Mutations in a minibinder designed against the ferric uptake regulation protein FUR

The target is the ferric uptake regulation protein FUR from Clostridiaceae.

Target sequence: MNIQLLLRQNGLKITKPRETILAILREADHGMDAEWIREQAVLRGIYINLSTVYRTLDLLEELNILEKFDLGDHRYNYVLKKDHHRHTLTCEICHKSVDMDCPMTKIEELINRETGFSIKEHHLELKGVCRECAQKKERNASSQKKGA

Starting binder sequence: GDEELDRAFDRKYAESLERMEQNGGIDLKRLSERVREFLREEPRENRAEYREEARDARAAAESPEELRQALEDLADQVAAVLPRVLRYALRRQ

The two are predicted to dock like this:
Amino acid sequence: MNIQLLLRQNGLKITKPRETILAILREADHGMDAEWIREQAVLRGIYINLSTVYRTLDLLEELNILEKFDLGDHRYNYVLKKDHHRHTLTCEICHKSVDMDCPMTKIEELINRETGFSIKEHHLELKGVCRECAQKKERNASSQKKGA
Amino acid sequence: GDEELDRAFDRKYAESLERMEQNGGIDLKRLSERVREFLREEPRENRAEYREEARDARAAAESPEELRQALEDLADQVAAVLPRVLRYALRRQ
Repeated sequence: MNIQLLLRQNGLKITKPRETILAILREADHGMDAEWIREQAVLRGIYINLSTVYRTLDLLEELNILEKFDLGDHRYNYVLKKDHHRHTLTCEICHKSVDMDCPMTKIEELINRETGFSIKEHHLELKGVCRECAQKKERNASSQKKGA
Repeated sequence: GDEELDRAFDRKYAESLERMEQNGGIDLKRLSERVREFLREEPRENRAEYREEARDARAAAESPEELRQALEDLADQVAAVLPRVLRYALRRQ
């Protein structure tokens, strides 16, 4: 995960608190609450006020970058949403990219409803061509048949 | 200016504490002095970041009224997380 790119893609200014909080969450293998995140920043030599940590976490959760879990007593754990929840499609010909919502979220909900399985991990790899390049291939194919 | 922003934050912070006492089930009279000091110092220690956000709001505002509203919104955002900051401080007293 490229943190600076993630921030730019969501229209967020790159700031030390945002970079640091996202870096700590990227390295975590479990949910972390705000005070733990602040202590991890201090261990890295970076002081972030607790109110700034909360504001940053709320912002990132509102933008669907983080998931928030209620621990009771006004405490929450936060985790990064997995990268596979959004996918980048890159055209193999022109290299233009588009982002899309992960289609597996709805499929995982359906699987859970039908089987009771809780999907913990999936992998989705997509390859293809954009509409413009596909249309150029059709025009070129028609020209080659005609020219033949 | 920056001094004006600092006073706005202090006012909003004080208002949020008062709201917490009225609506949030917190008795401000029973706070230890350690907790009171933490709450006074917390916004002061992070004013540089808040000033940077205010500078961004100044650059984006197209009128004095838009600027005033953006600064008030920033102060409100800071004050809105006060309940969680206070509960953290209470767990440490």

None of these binders has been made or assayed, and all structures and binding effects are computed predictions.

The first variant is Asn46Glu+Asp56Glu+Arg84Glu; relative to the starting design, which serves as the template, predicted binding deteriorates. In the template, Asn46 in binder helix 2 hydrogen bonds to target Asn49, and Asp56 pairs with target Lys13. Arg84, in helix 3, lies against target Tyr54, hydrogen bonds to target Tyr78 and forms a salt bridge with target Asp58. The variant cannot be placed reliably. Like charges meeting at Asp58 are a plausible cause, although no mutation is isolated.

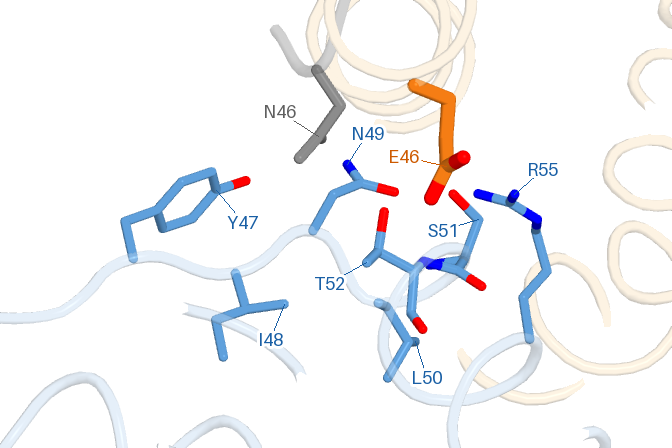
Asn46Glu, overlaid on the template pose near target Asn49, Ser51 and Arg55, with the old side chain gray, the new one orange and target residues blue. In every panel, a dashed line is a polar contact in that particular model; some don't hold up in repeat predictions, and the text doesn't count them.

Once Val81Ser is made, the predicted interaction is undermined. Val81 in binder helix 3 nestles against Ser51, Tyr54 and Arg55 of a target helix. The serine variant has no dependable pose, which suggests that a small polar group cannot replace the nonpolar surface of valine.

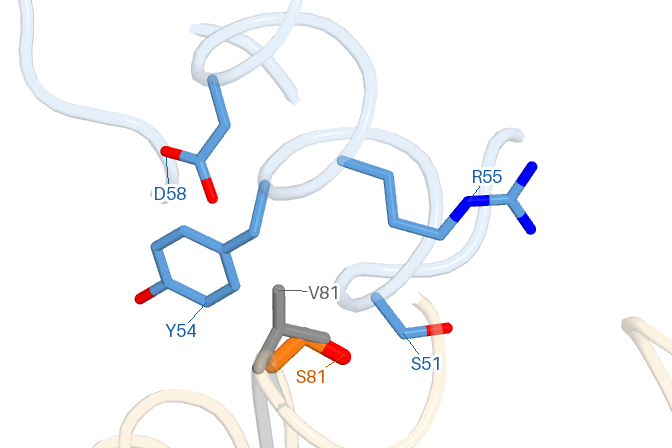
Val81Ser with target Ser51, Tyr54, Arg55 and Asp58.

For this binder, Glu45Val+Arg87Leu+Arg91Asn is predicted to hinder binding severely. In the template, Glu45 hydrogen bonds to target Tyr47, Arg87 hydrogen bonds to target His74, and Arg91 pairs with target Glu35 despite the nearby positive charge of target Arg75. The variant's position is unresolved. Its shorter, uncharged side chains probably cannot maintain these polar links.

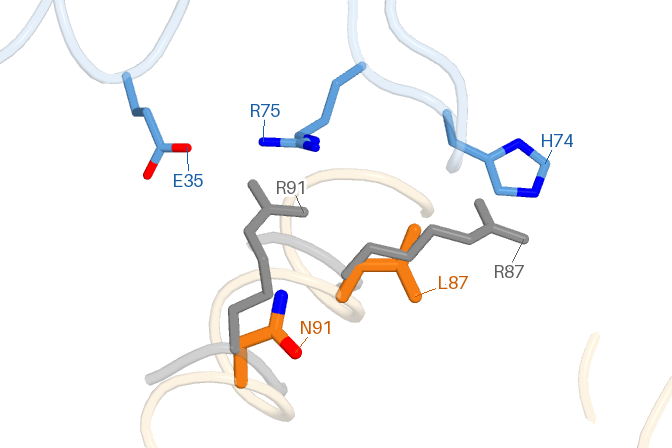
Arg87Leu and Arg91Asn, overlaid on the template pose near target Glu35, His74 and Arg75.

Binding with Glu45Lys+Arg55Ser+Tyr88Asp is predicted to worsen. The binder's own Arg55 has no steady target contact, but its Glu45 bonds to target Tyr47, and its Tyr88 covers target Glu35 and Leu50 while hydrogen bonding to target Arg38. No reliable complex emerges. Losing the ring and placing an acid near Glu35 may be costly, as may the charge reversal at binder position 45.

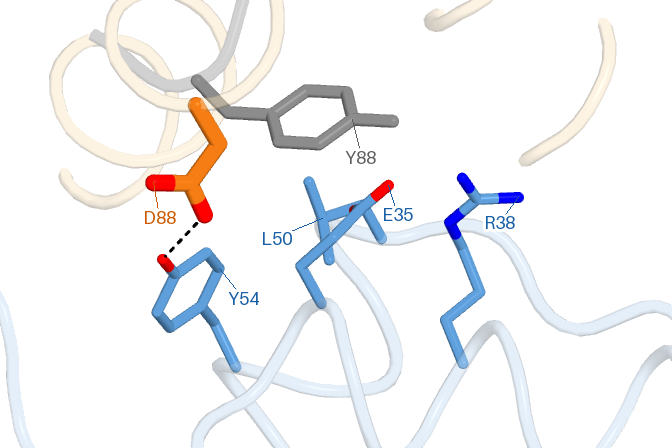
Tyr88Asp with target Glu35, Arg38, Leu50 and Tyr54.

The next variant is Val78Tyr+Arg84Lys; relative to the template, predicted binding improves. Binder Tyr78 rests against target Arg55, as valine did, and its ring offers a broader surface for the arginine. Lys84 keeps the contact with target Tyr54 and the salt bridge to Asp58, but loses the hydrogen bond to the target's own Tyr78. Elsewhere, binder Glu45 gains a hydrogen bond to target Asn49, while those from binder Glu42 to the target Ser51 backbone and from binder Tyr88 to target Arg38 disappear. This variant alone cannot apportion the gain, and both mutations enter the template.

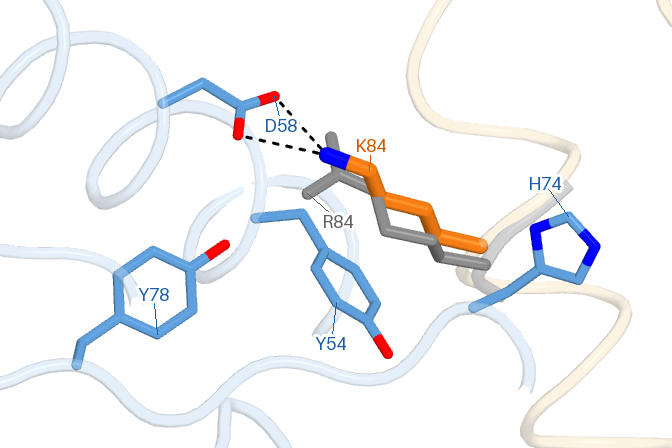
Arg84Lys with target Tyr54, Asp58, His74 and Tyr78.

Once Glu42Phe is made, the modelled interaction is weakened. Glu42 in binder helix 2 hydrogen bonds to target Ser51, whereas phenylalanine only leans against it. Binder Glu45 also loses its hydrogen bond to target Asn49, and binder Val85 its contact with target Leu50. The bulky, rigid ring may disturb the surrounding fit.

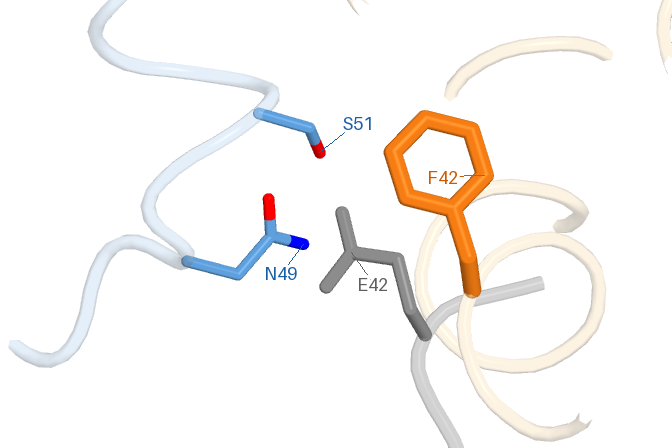
Glu42Phe with target Asn49 and Ser51.

For this binder, Asn46Glu on its own is predicted to hinder binding. In the current template, Asn46 hydrogen bonds to target Ser51, and with glutamate the binding mode becomes uncertain. Glutamate is one carbon longer and may overshoot a closely placed partner.

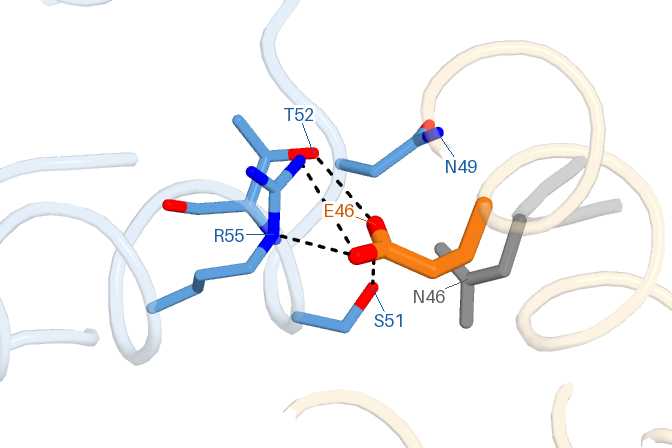
Asn46Glu with target Asn49, Ser51, Thr52 and Arg55.

Predicted binding with Asn46Asp+Gln77Asp+Lys84Arg worsens sharply. In the template, Asn46 bonds to target Ser51, Gln77 only grazes target Arg55, and Lys84 contacts target Tyr54 and Asp58. The variant has no trustworthy pose, and these contacts do not explain so large a loss.

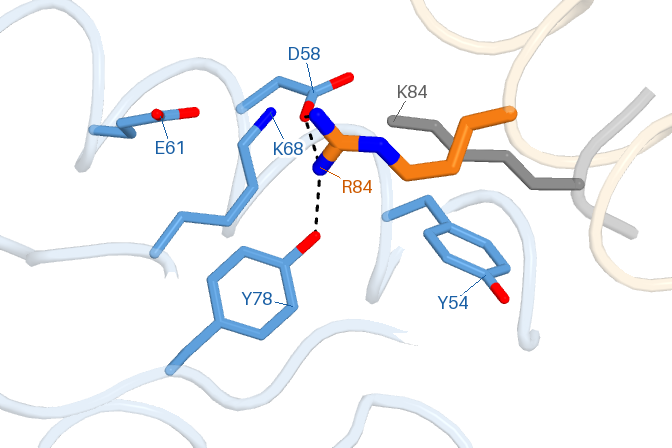
Lys84Arg with target Tyr54, Asp58, Glu61, Lys68 and Tyr78.

Val85Gln follows; relative to the template, predicted binding deteriorates greatly. Val85 lies one helical turn from binder Val81 and fits against target Leu50, Ser51 and Tyr54. The glutamine variant cannot be positioned with confidence. A longer side chain with a polar amide is probably ill suited to this close, largely nonpolar patch.

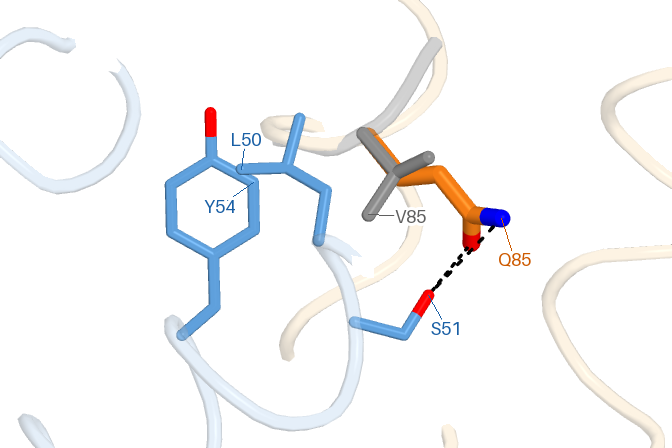
Val85Gln with target Leu50, Ser51 and Tyr54.

Once Glu42Leu+Pro43Asn+Ala48Arg is introduced, the predicted interaction is strengthened. Leu42 trades the hydrogen bond to target Ser51 for close contact with target Asn49 and Ser51, and binder Glu49 gains a hydrogen bond to target Asn49. Binder positions 43 and 48 make no steady target contact before or after. Leucine may fit where phenylalanine is too bulky, but the other mutations could act through the shape or stability of helix 2. All three are carried forward.

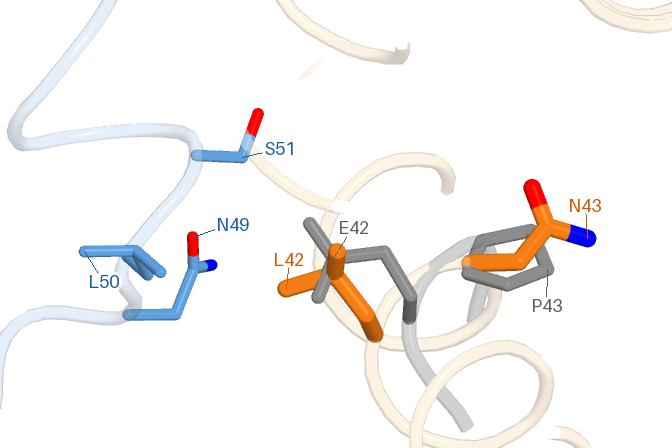
Glu42Leu and Pro43Asn with target Asn49, Leu50 and Ser51.

For this binder, Glu45Leu+Glu49Lys is predicted to hinder binding severely. Template Glu45 hydrogen bonds to target Tyr47 and Asn49, while Glu49 hydrogen bonds to target Asn49 and Thr52 and forms a salt bridge with target Arg55. The variant's placement is unreliable. Leucine has no side-chain hydrogen bonding, and lysine would bring positive charge toward Arg55, so either could contribute.

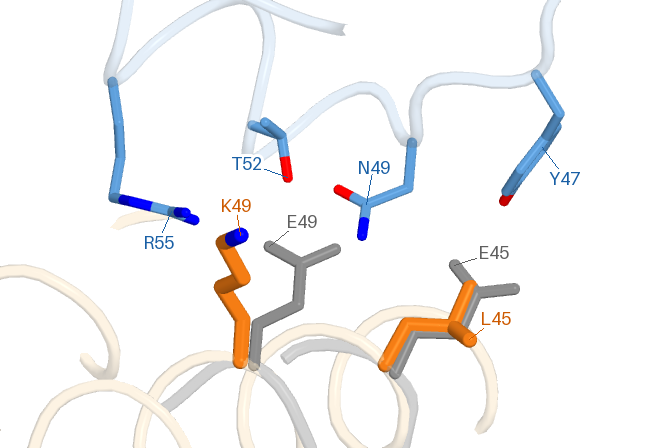
Glu45Leu and Glu49Lys, overlaid on the template pose near target Tyr47, Asn49, Thr52 and Arg55.

Binding with Leu42Ile+Glu45Gln+Tyr88Phe is predicted to hold at about the template level. Ile42 only brushes target Asn49, Leu50 and Ser51. Gln45 keeps the hydrogen bond to target Tyr47 and still touches Asn49, although neither it nor binder Glu49 now hydrogen bonds to that residue. Phe88 covers target Glu35 and Leu50 as tyrosine does, suggesting that the ring matters more than the hydroxyl. The template is unchanged.

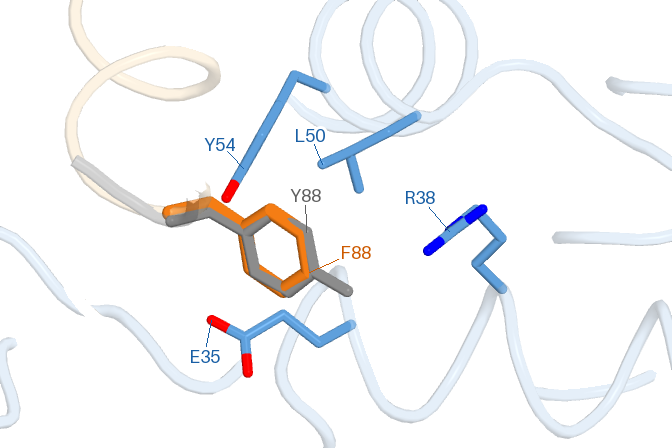
Tyr88Phe with target Glu35, Arg38, Leu50 and Tyr54.

The next variant is Glu49Arg+Glu53Ala+Tyr78Ile; relative to the template, predicted binding deteriorates greatly. All three binder positions adjoin target Arg55: Glu49 forms a salt bridge with it, Glu53 touches it lightly, and Tyr78 lies against it and hydrogen bonds to it. No dependable pose results. Removing acids and a ring from around this arginine while adding positive charge is a likely, collective cause.

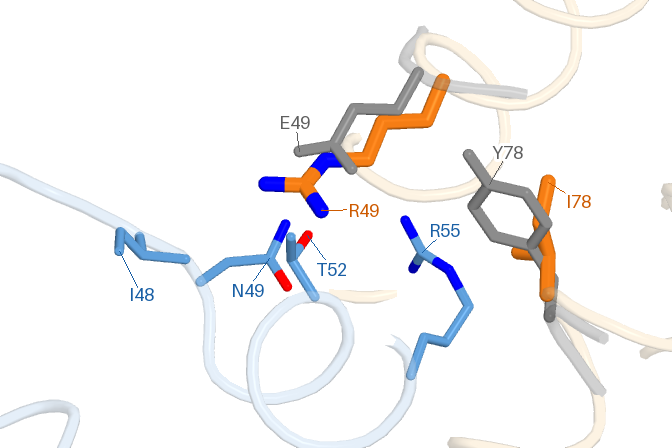
Glu49Arg and Tyr78Ile, overlaid on the template pose near target Asn49, Thr52 and Arg55.

Once Val81Asp is made, the predicted interaction is severely undermined. The valine's contacts with target Ser51, Tyr54 and Arg55 give way to an unresolved binding mode. Although Arg55 is close, the cost of burying a carboxylate probably outweighs any attraction. Together with Val81Ser, this points to a preference for a nonpolar side chain.

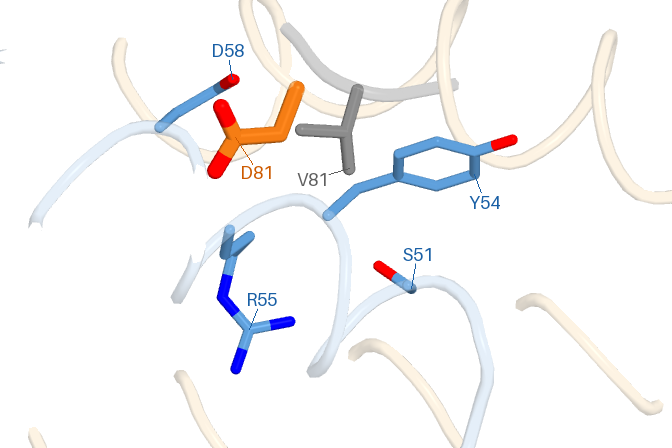
Val81Asp, overlaid on the template pose near target Ser51, Tyr54, Arg55 and Asp58.

For this binder, Asn46Asp alone is predicted to help binding. Asp46 keeps the hydrogen bond to target Ser51, adds one to Asn49 and forms a salt bridge with Arg55. Binder Leu42 gains a backbone hydrogen bond to target Asn49, and binder Glu45 and Glu49 settle against target Asn49 and Thr52, respectively. Both glutamates lose their hydrogen bonds to Asn49, and Glu45 also loses its bond to Tyr47. Aspartate appears to supply useful charge at the length of asparagine, which glutamate cannot do. The earlier loss with Asn46Asp+Gln77Asp+Lys84Arg therefore probably reflects the accompanying mutations or the older template. Asp46 is carried forward.

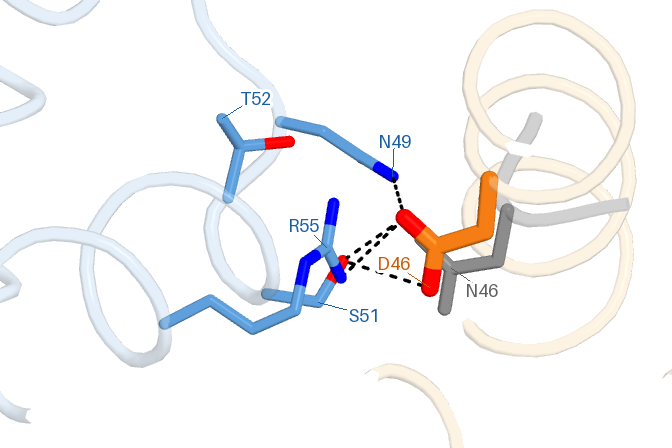
Asn46Asp with target Asn49, Ser51, Thr52 and Arg55.

Predicted binding with Glu45Gln holds roughly steady. Both side chains rest against Tyr47 and Asn49 in a target loop, so the charge seems dispensable in this template. Glu45 is retained.

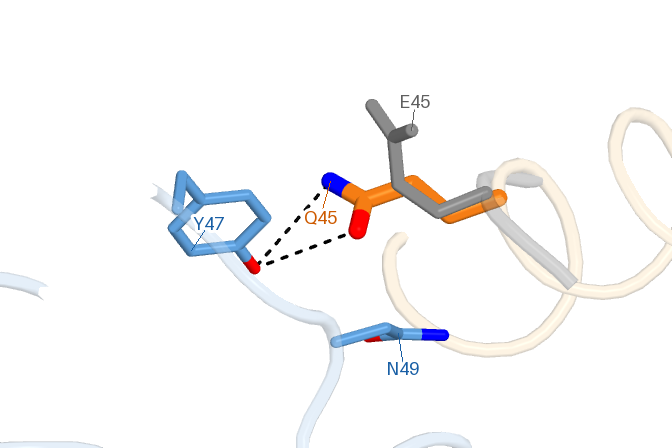
Glu45Gln with target Tyr47 and Asn49.

Lys84Arg is next; relative to the template, predicted binding persists essentially unchanged, and Lys84 stays. Either residue lies along target Tyr54 and pairs with Asp58. This equivalence suggests that Val78Tyr supplied the earlier gain from Val78Tyr+Arg84Lys. It also leaves Gln77Asp, alone or in combination, as the main suspect in Asn46Asp+Gln77Asp+Lys84Arg, although the templates differ.

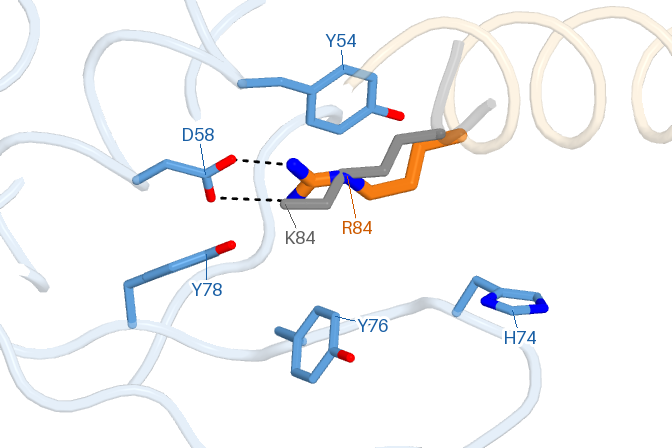
Lys84Arg with target Tyr54, Asp58, His74, Tyr76 and Tyr78.

The best design overall carries Glu42Leu+Pro43Asn+Asn46Asp+Ala48Arg+Val78Tyr+Arg84Lys. It is predicted to bind far better than the starting design, and its interface is modelled with confidence.

Final binder sequence: GDEELDRAFDRKYAESLERMEQNGGIDLKRLSERVREFLRELNREDRREYREEARDARAAAESPEELRQALEDLADQYAAVLPKVLRYALRRQ

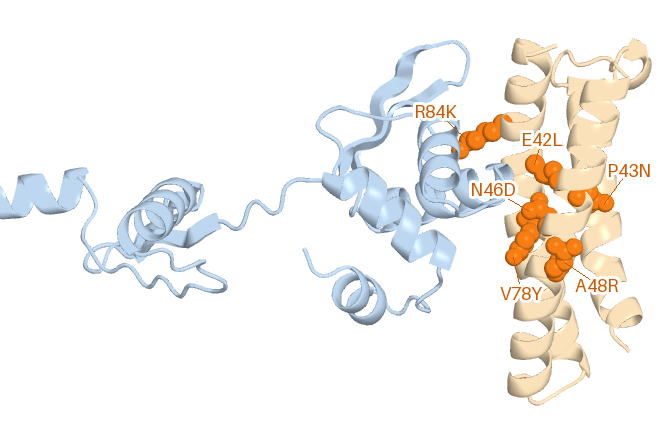
The final complex, with the target pale blue, the binder pale orange and the side chains that differ from the start as orange spheres.

The predictions favor a binder whose helices 2 and 3 converge on the target segment from Asn49 to Asp58. At the center, binder positions 81 and 85 call for compact nonpolar side chains such as valine against target Ser51 and Tyr54. Target Arg55 is best met by a short acid at binder position 46, which also bonds to Asn49 and Ser51. Variants with several mutations further support glutamate at 49 and tyrosine at 78 around this arginine, a medium aliphatic residue at 42, and an aromatic ring at 88 over target Glu35 and Leu50. Binder position 84 accepts lysine or arginine opposite target Asp58, and position 45 accepts glutamate or glutamine. At the edges, binder Asp56, Arg87 and Arg91 meet target Lys13, His74 and Glu35, respectively, though their individual value is untested.

The predictions disfavor polar or charged residues at binder positions 81 and 85, phenylalanine at 42 and the longer glutamate at 46. With less certainty, because they occur only in combinations, they also argue against positive charge at 49 and acids at 77, 84 or 88.